Our target is the bacterial enzyme dTDP-4-dehydrorhamnose 3,5-epimerase.

Target sequence: MEEITPKLFKGGLAVDDRGSVSFVNDFDFSGEKIRRFYSIENHNKGFIRAWHGHKIESKYVIATKGASLVCCVKIDNWENPSKQAKVWRFVLSDKSPSILFIPEGYANGHMSLNENTQIMVFSNKTLQEGLNDDIRFESHYWDPWKVEER

Starting binder: SLIARLKEEFERAESAEERERLFQQAQQEIQQAIQELEEEAKEEMKGADEEEAKEIEEELDEQAFQLAALLLAMYFGLKNGGNMTVYNPNLLN

This is the structural model for those sequences.
């Protein structure tokens, strides 16, 4: 059984003369199921929005202002997920454009690394479908939010 | 079309402030357009067989993709002084 994992599409500047797609590092949105998008703005550095679990919703995430730490965890047991699960950590920044794909079956969360951050999220589910597929866990259930200096 | 109009308006903008206003406007218009496409597809699926429903969904996917791609292009245009060219996919295939 092959498992789908989060994928980071790292960016650059390019010209796409075949269509209206302008994406990061040969990222091709064509054929993707996009049903809604939204933006989340956080005013304060260190502000956390987590954890949002989705059994069938997948997401593409881009930082449009400042930088955000975006994390995701594959959920093994929706009633009592393992606290030992791998926590994927991605730093997204408007100064180094990249797009993060978070597959279905994962919980996600993010923390602002700057004042006045914004992320934009594209989803394969409508708002109503997303409301019916939102399983919440406490924001420190997995606790990747501490930045340790070395 | 909506895509053509938004592209033309964005390309004609002469200041970062106008581009930002147009980007915010486009978010609202594109959000509404995707919602309308979904509602139209849902209505068309009433009475559609399985093959017809798949074709309707594929058309919705393509149209929503075009709108989302424009929105991303406009965002990168804000960063590049109005140039909406963000990435040139690999031309060797």
């Amino acid at each position: 059984m092959e498992e789908i994992t989060p994928k980071l599409f790292k960016g650059g500047l390019a010209v796409d003369d075949r269509g209206s797609v302008s994406f990061v590092n040969d990222f091709d949105f064509s054929g993707e199921k996009i049903r809604r998008f939204y933006s989340i703005e956080n005013h304060n550095k260190g502000f956390i929005r987590a954890w949002h679990g989705h059994k069938i919703e997948s997401k593409y995430v881009i930082a449009t202002k400042g930088a955000s730490l975006v994390c995701c965890v594959k959920i093994d047991n929706w009633e009592n997920p393992s606290k030992q699960a791998k926590v994927w950590r991605f730093v997204l920044s408007d100064k180094s454009p990249s797009i993060l794909f978070i597959p279905e079956g994962y919980a996600n969360g993010h923390m602002s690394l700057n004042e006045n951050t914004q992320i934009m999220v594209f989803s394969n589910k409508t708002l109503q479908e997303g409301l019916n597929d939102d399983i919440r866990f406490e924001s420190h259930y997995w606790d990747p939010w501490k930045v340790e200096e070395r | 079309s909506l895509i053509a109009r938004l592209k033309e308006e964005f390309e004609r903008a002469e200041s970062a402030e106008e581009r930002e206003r147009l980007f915010q406007q486009a978010q609202q218009e594109i959000q509404q357009a995707i919602q309308e496409l979904e509602e139209e597809a849902k209505e068309e699926m009433k009475g559609a067989d399985e093959e017809e429903a798949k074709e309707i969904e594929e058309e919705l996917d393509e149209q929503a993709f075009q709108l989302a791609a424009l929105l991303l292009a406009m965002y990168f245009g804000l960063k590049n002084g109005g140039n909406m060219t963000v990435y040139n996919p690999n031309l060797l295939n």

Every structure and every effect on binding that we discuss is computed, not measured.

## N88S, in a loop

Upon the edit N88S, the complex is predicted to form about as readily as before. Neither asparagine nor serine holds a steady contact with the target here. Elsewhere, the binder's F76 slips off target P97, at no evident cost. The starting design stays our parent, the best design so far.

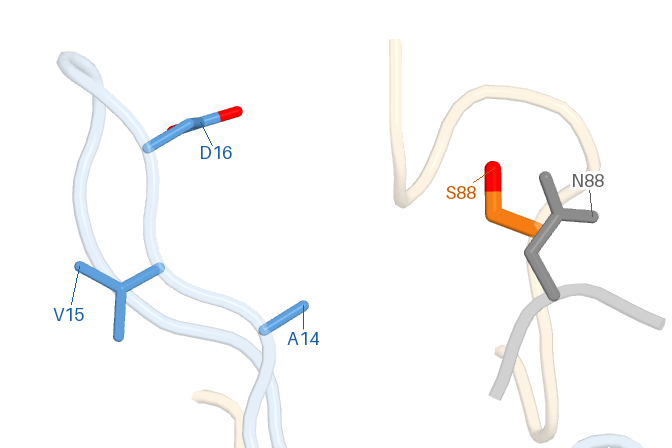
N88S near target A14, V15 and D16, with the old side chain in gray, the new one in orange and the target's residues in blue. The close-ups each come from a single predicted structure, whose polar contacts are dashed; only those that persist from model to model count as bonds in the text.

## L72F, in the third helix

If we make L72F, binding is predicted to be poorer. The leucine packs against a hydrophobic patch of the target: F29, I62 and F122. Phenylalanine keeps these partners and reaches target I99 too, so lost contacts are not the explanation. Perhaps the rigid ring fits less comfortably. We keep the leucine.

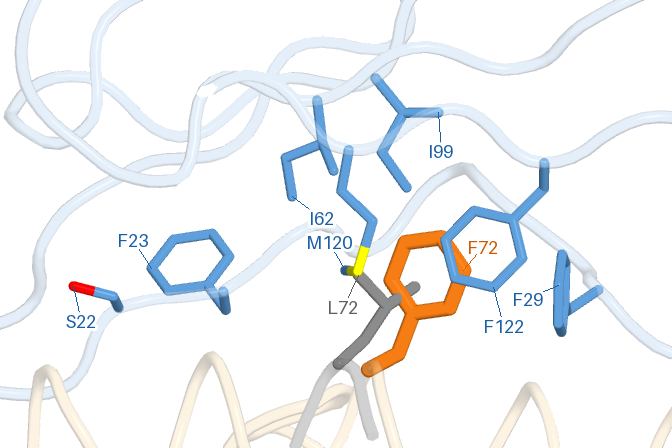
L72F among target F29, I62, I99 and F122.

## A64L, in the third helix

The A64L variant is modelled as about as good a binder as the parent. Alanine only grazes target I34, while leucine rests against target R35. But the binder's I34 and L60 both lose their packing on that arginine. Even with a new contact from binder F23 to target T64, this looks like an even trade, and the parent stands.

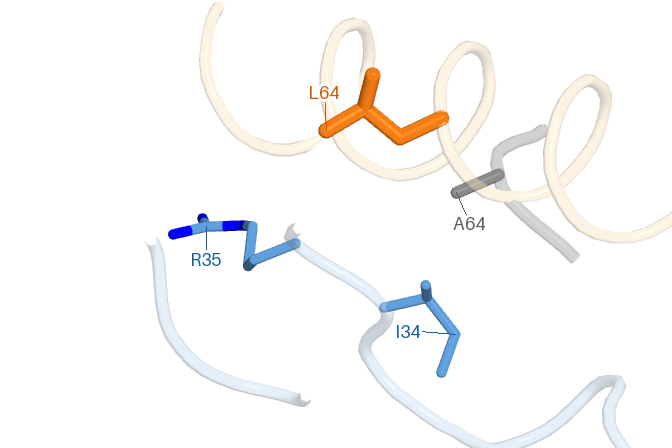
A64L beside target I34 and R35.

## I30M, in the second helix

Next comes I30M, and the resulting binder is expected to be about as tight as the parent. Methionine, also hydrophobic, lies against target F37 just as isoleucine does. Some packing disappears nearby, including binder Q27 on that same ring, yet the swap seems tolerated. We stay with isoleucine.

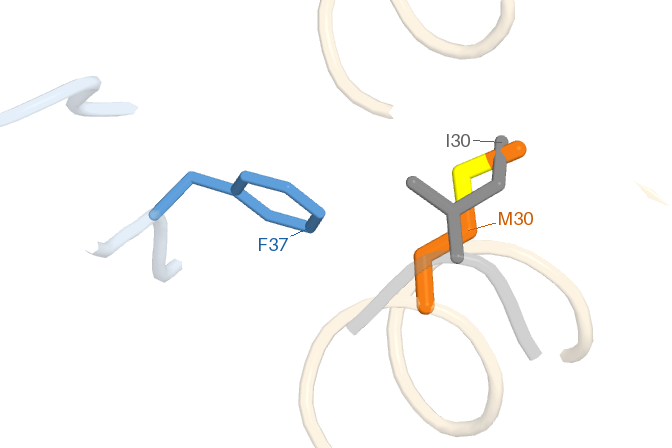
I30M next to target F37.

## N80K, in the third helix

Consider N80K, which greatly worsens predicted binding. The asparagine has no steady partner in the parent, and lysine finds one in target V21. However, the binder shifts on the target, and its K79 loses a hydrogen bond to the backbone of target D94. That disturbance may cost far more than the new contact returns, so we drop the edit.

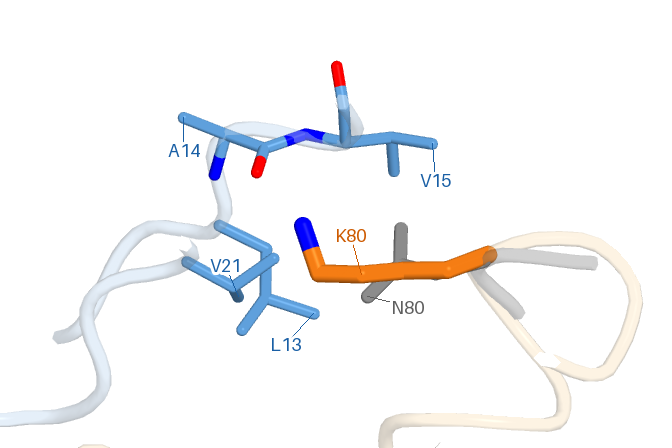
N80K with target L13, A14, V15 and V21.

## F76L, in the third helix

For F76L, the computed effect on binding is strongly unfavorable. The phenylalanine sits against target V24 and P97. With leucine, the binder cannot be placed reliably, so we have no new contacts to inspect. Presumably this nonpolar surface needs the broad ring, which we retain.

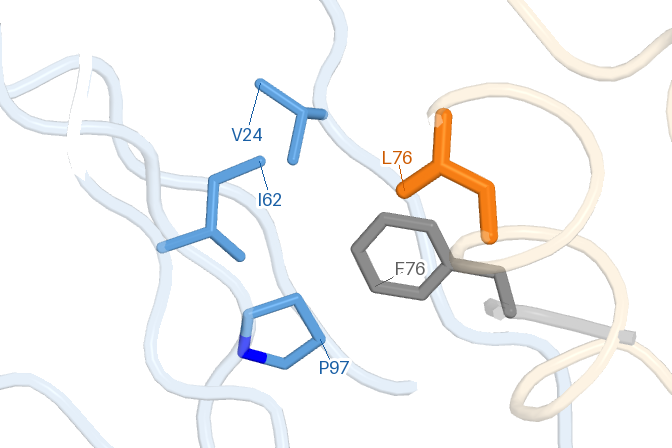
F76L with target V24, I62 and P97.

## D61K, in the third helix

With D61K, the complex is predicted to form far less readily. The aspartate lies against target K33 and makes a salt bridge with target R35. The lysine variant yields no trustworthy arrangement of the two chains. Putting a positive charge beside two others likely turns attraction into repulsion. The aspartate stays.

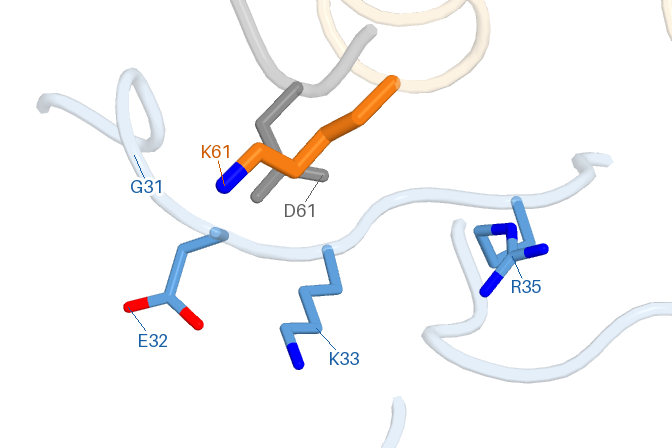
D61K with target G31, E32, K33 and R35.

## Q66R, in the third helix

If Q66R is made, predicted binding is comparable to the parent's. Neither side chain engages the target consistently, which probably explains why this added charge matters so little. Once again binder F76 leaves target P97 without an apparent penalty. The parent is unchanged.

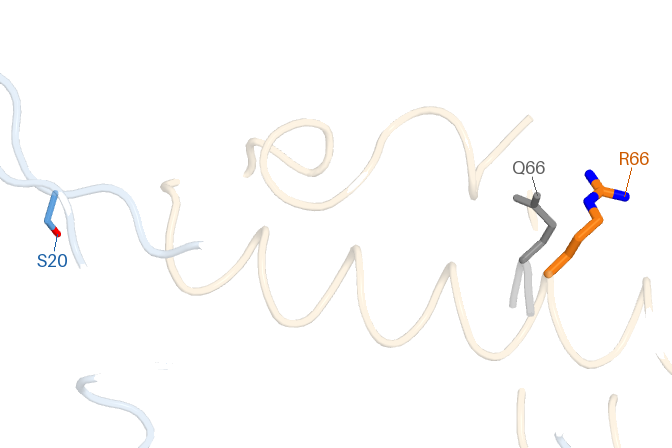
Q66R near target S20.

## N80Y, in the third helix

The N80Y variant is predicted to be a worse binder than the parent. Where asparagine has no lasting contact, tyrosine packs against target G11 and P97 and hydrogen-bonds to the P97 backbone. Yet, as with lysine, the binder moves and its K79 lets go of target D94. Two chemically different replacements cause the same disturbance, suggesting that a larger side chain is hard to accommodate here. We keep asparagine.

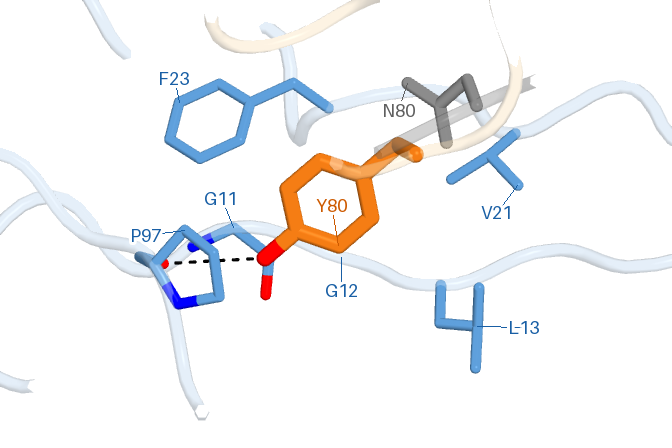
N80Y with target G11, V21, F23 and P97, the old binder overlaid on the new pose.

## K79N, in the third helix

Now we evaluate K79N, and the modelled binder is looser than the parent. Lysine hydrogen-bonds to the backbone of target D94, whereas the shorter asparagine merely brushes D94 and P97. The pose shifts: binder F23 picks up target T64, but binder I34 and A68 come off target R35 and F29, respectively. The lysine's reach seems to help hold the helix in place, and we leave it there.

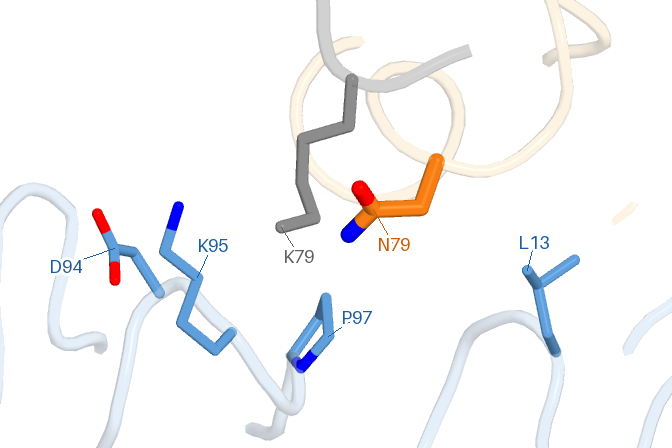
K79N with target L13, D94, K95 and P97.

## L60D, in the third helix

Consider L60D, which weakens binding in the prediction. Leucine packs against target R35, and aspartate replaces that packing with a salt bridge. The binder's E57 and D61 already pair with this arginine, so another acid may add little, crowd like charges and sacrifice useful nonpolar contact. Leucine remains.

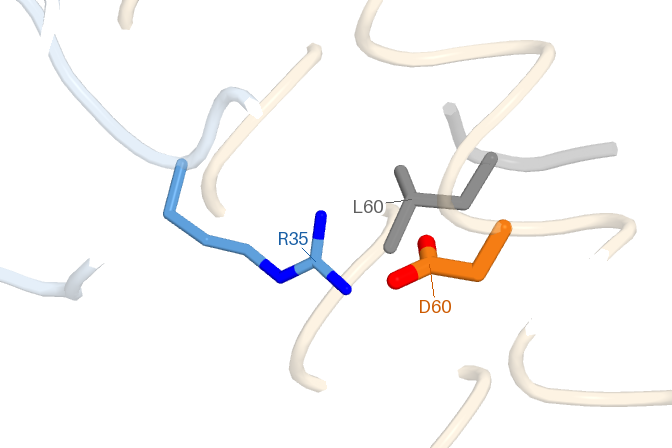
L60D beside target R35.

## V86G, in a loop

For V86G, the computed effect on binding is strongly favorable. Valine makes only glancing contact with target S22 and F23. Glycine forms a backbone-to-backbone hydrogen bond with target V24, the pose adjusts, and binder Y87 gains a hydrogen bond to the backbone of target F27. Removing the branched side chain plausibly lets the loop bend and settle against the target. This variant becomes the parent.

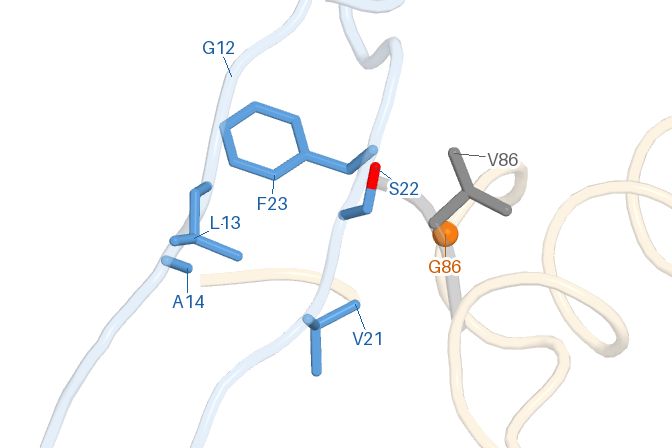
V86G with target A14, V21, S22 and F23.

## Y87K, in a loop

Upon Y87K, the complex is expected to form less readily than with our new parent. Tyrosine both packs against target F27 and hydrogen-bonds to its backbone. Lysine does neither, resting on target N25 instead. New contacts appear elsewhere, but binder L72 loses target F122, and binder F76 loses target I62 and P97. The tyrosine probably anchors the loop, so we keep it.

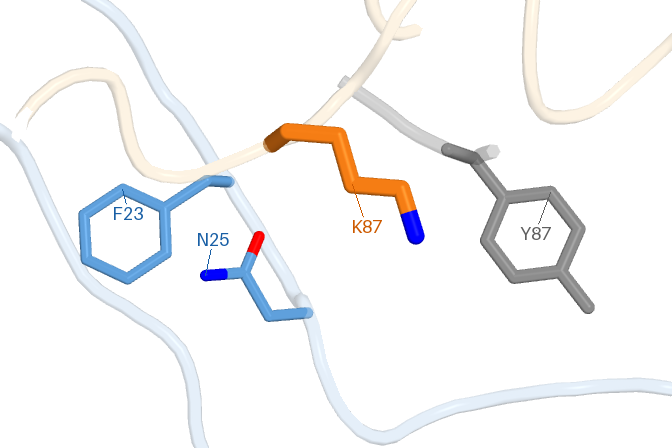
Y87K with target F23 and N25, the old binder overlaid on the new pose.

## P89N, in a loop

If we make P89N, predicted binding stays about the same. Neither residue has a stable contact with the target, and the proline's rigidity appears dispensable. The binder's F23 loses touch with target M120, with little consequence. We carry on with the same parent.

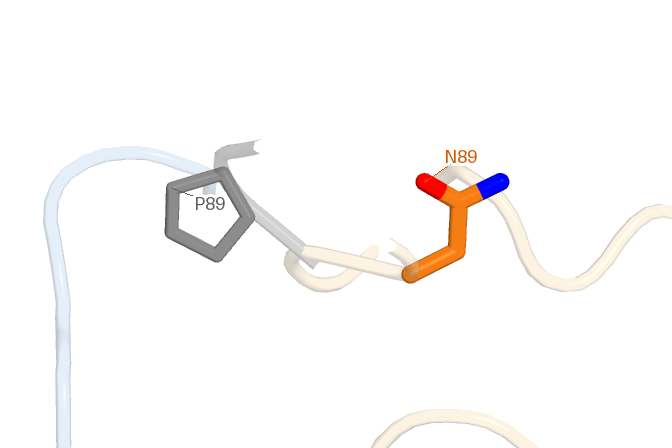
P89N, with the old binder overlaid on the new pose and no target residue close enough to draw.

## I30Y, in the second helix

The I30Y variant is modelled as a far worse binder than the parent. Tyrosine still packs on target F37, as isoleucine does. Although binder Y87 gains a hydrogen bond to the backbone of target F29, binder Q31 loses its packing on target F37, and binder L72 comes off target F122. Flexible methionine is tolerated here in the earlier parent, so the bulky ring may be crowding its neighbors, though the contacts don't fully explain so large a drop. Isoleucine stays.

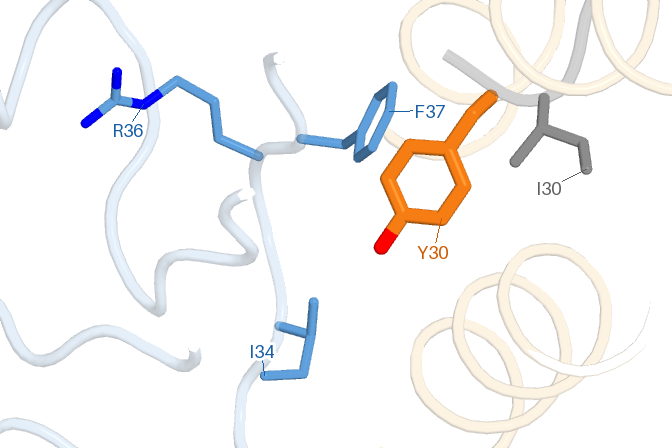
I30Y with target I34, R36 and F37.

## E38N, in the second helix

We turn to E38N, and the resulting binder is predicted to be tighter than the parent. Glutamate packs against target R35 without forming a salt bridge. Asparagine hydrogen-bonds to that arginine's backbone and also touches target T126. Its amide can donate a hydrogen bond, which a carboxylate cannot, and this may outweigh the lost packing of binder F23 on target M120 and binder L72 on target F27. We adopt the edit.

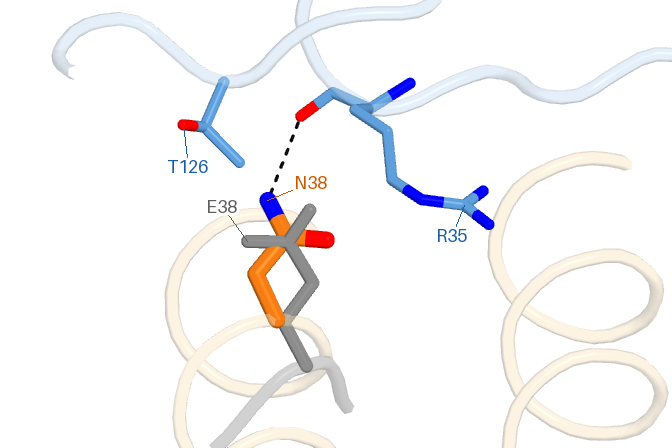
E38N with target R35 and T126.

## What the target wants

The best design carries V86G and E38N. It is predicted to bind far better than the start, with a confidently modelled interface.

Final binder: SLIARLKEEFERAESAEERERLFQQAQQEIQQAIQELNEEAKEEMKGADEEEAKEIEEELDEQAFQLAALLLAMYFGLKNGGNMTGYNPNLLN

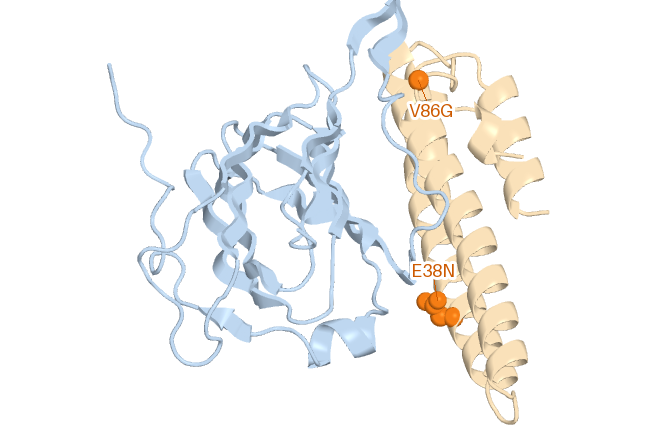
The final complex, with the target in pale blue, the binder in pale orange and the side chains that differ from the start as orange spheres.

The predictions favor a hydrophobic core of the right shape. Binder I30, I34, A68, L71, L72 and Y75 cover target F29, F37, I62, M120 and F122, although most of these binder positions are untested. Position 76 wants its aromatic ring, while 30 and 72 do better with aliphatic side chains.

Around target K33 and R35, they favor a mixture: the acids E57 and D61 for salt bridges, leucine at 60 for packing, and asparagine at 38 for the backbone.

They also favor hydrogen bonds to the target's backbone along the edge. Binder K79 reaches target D94, and binder G86 pairs with target V24. In the final model, binder N80 bonds to the backbone of target S22, while binder Y87 bonds to that of target F29 and packs on target F27.

The edits tried at binder positions 64, 66, 88 and 89 make little predicted difference. What the predictions tell us to avoid is a positive charge at 61, an extra acid at 60, rings at 30 or 72, more bulk at 80, and giving up the ring at 76, the long lysine at 79 or the tyrosine at 87.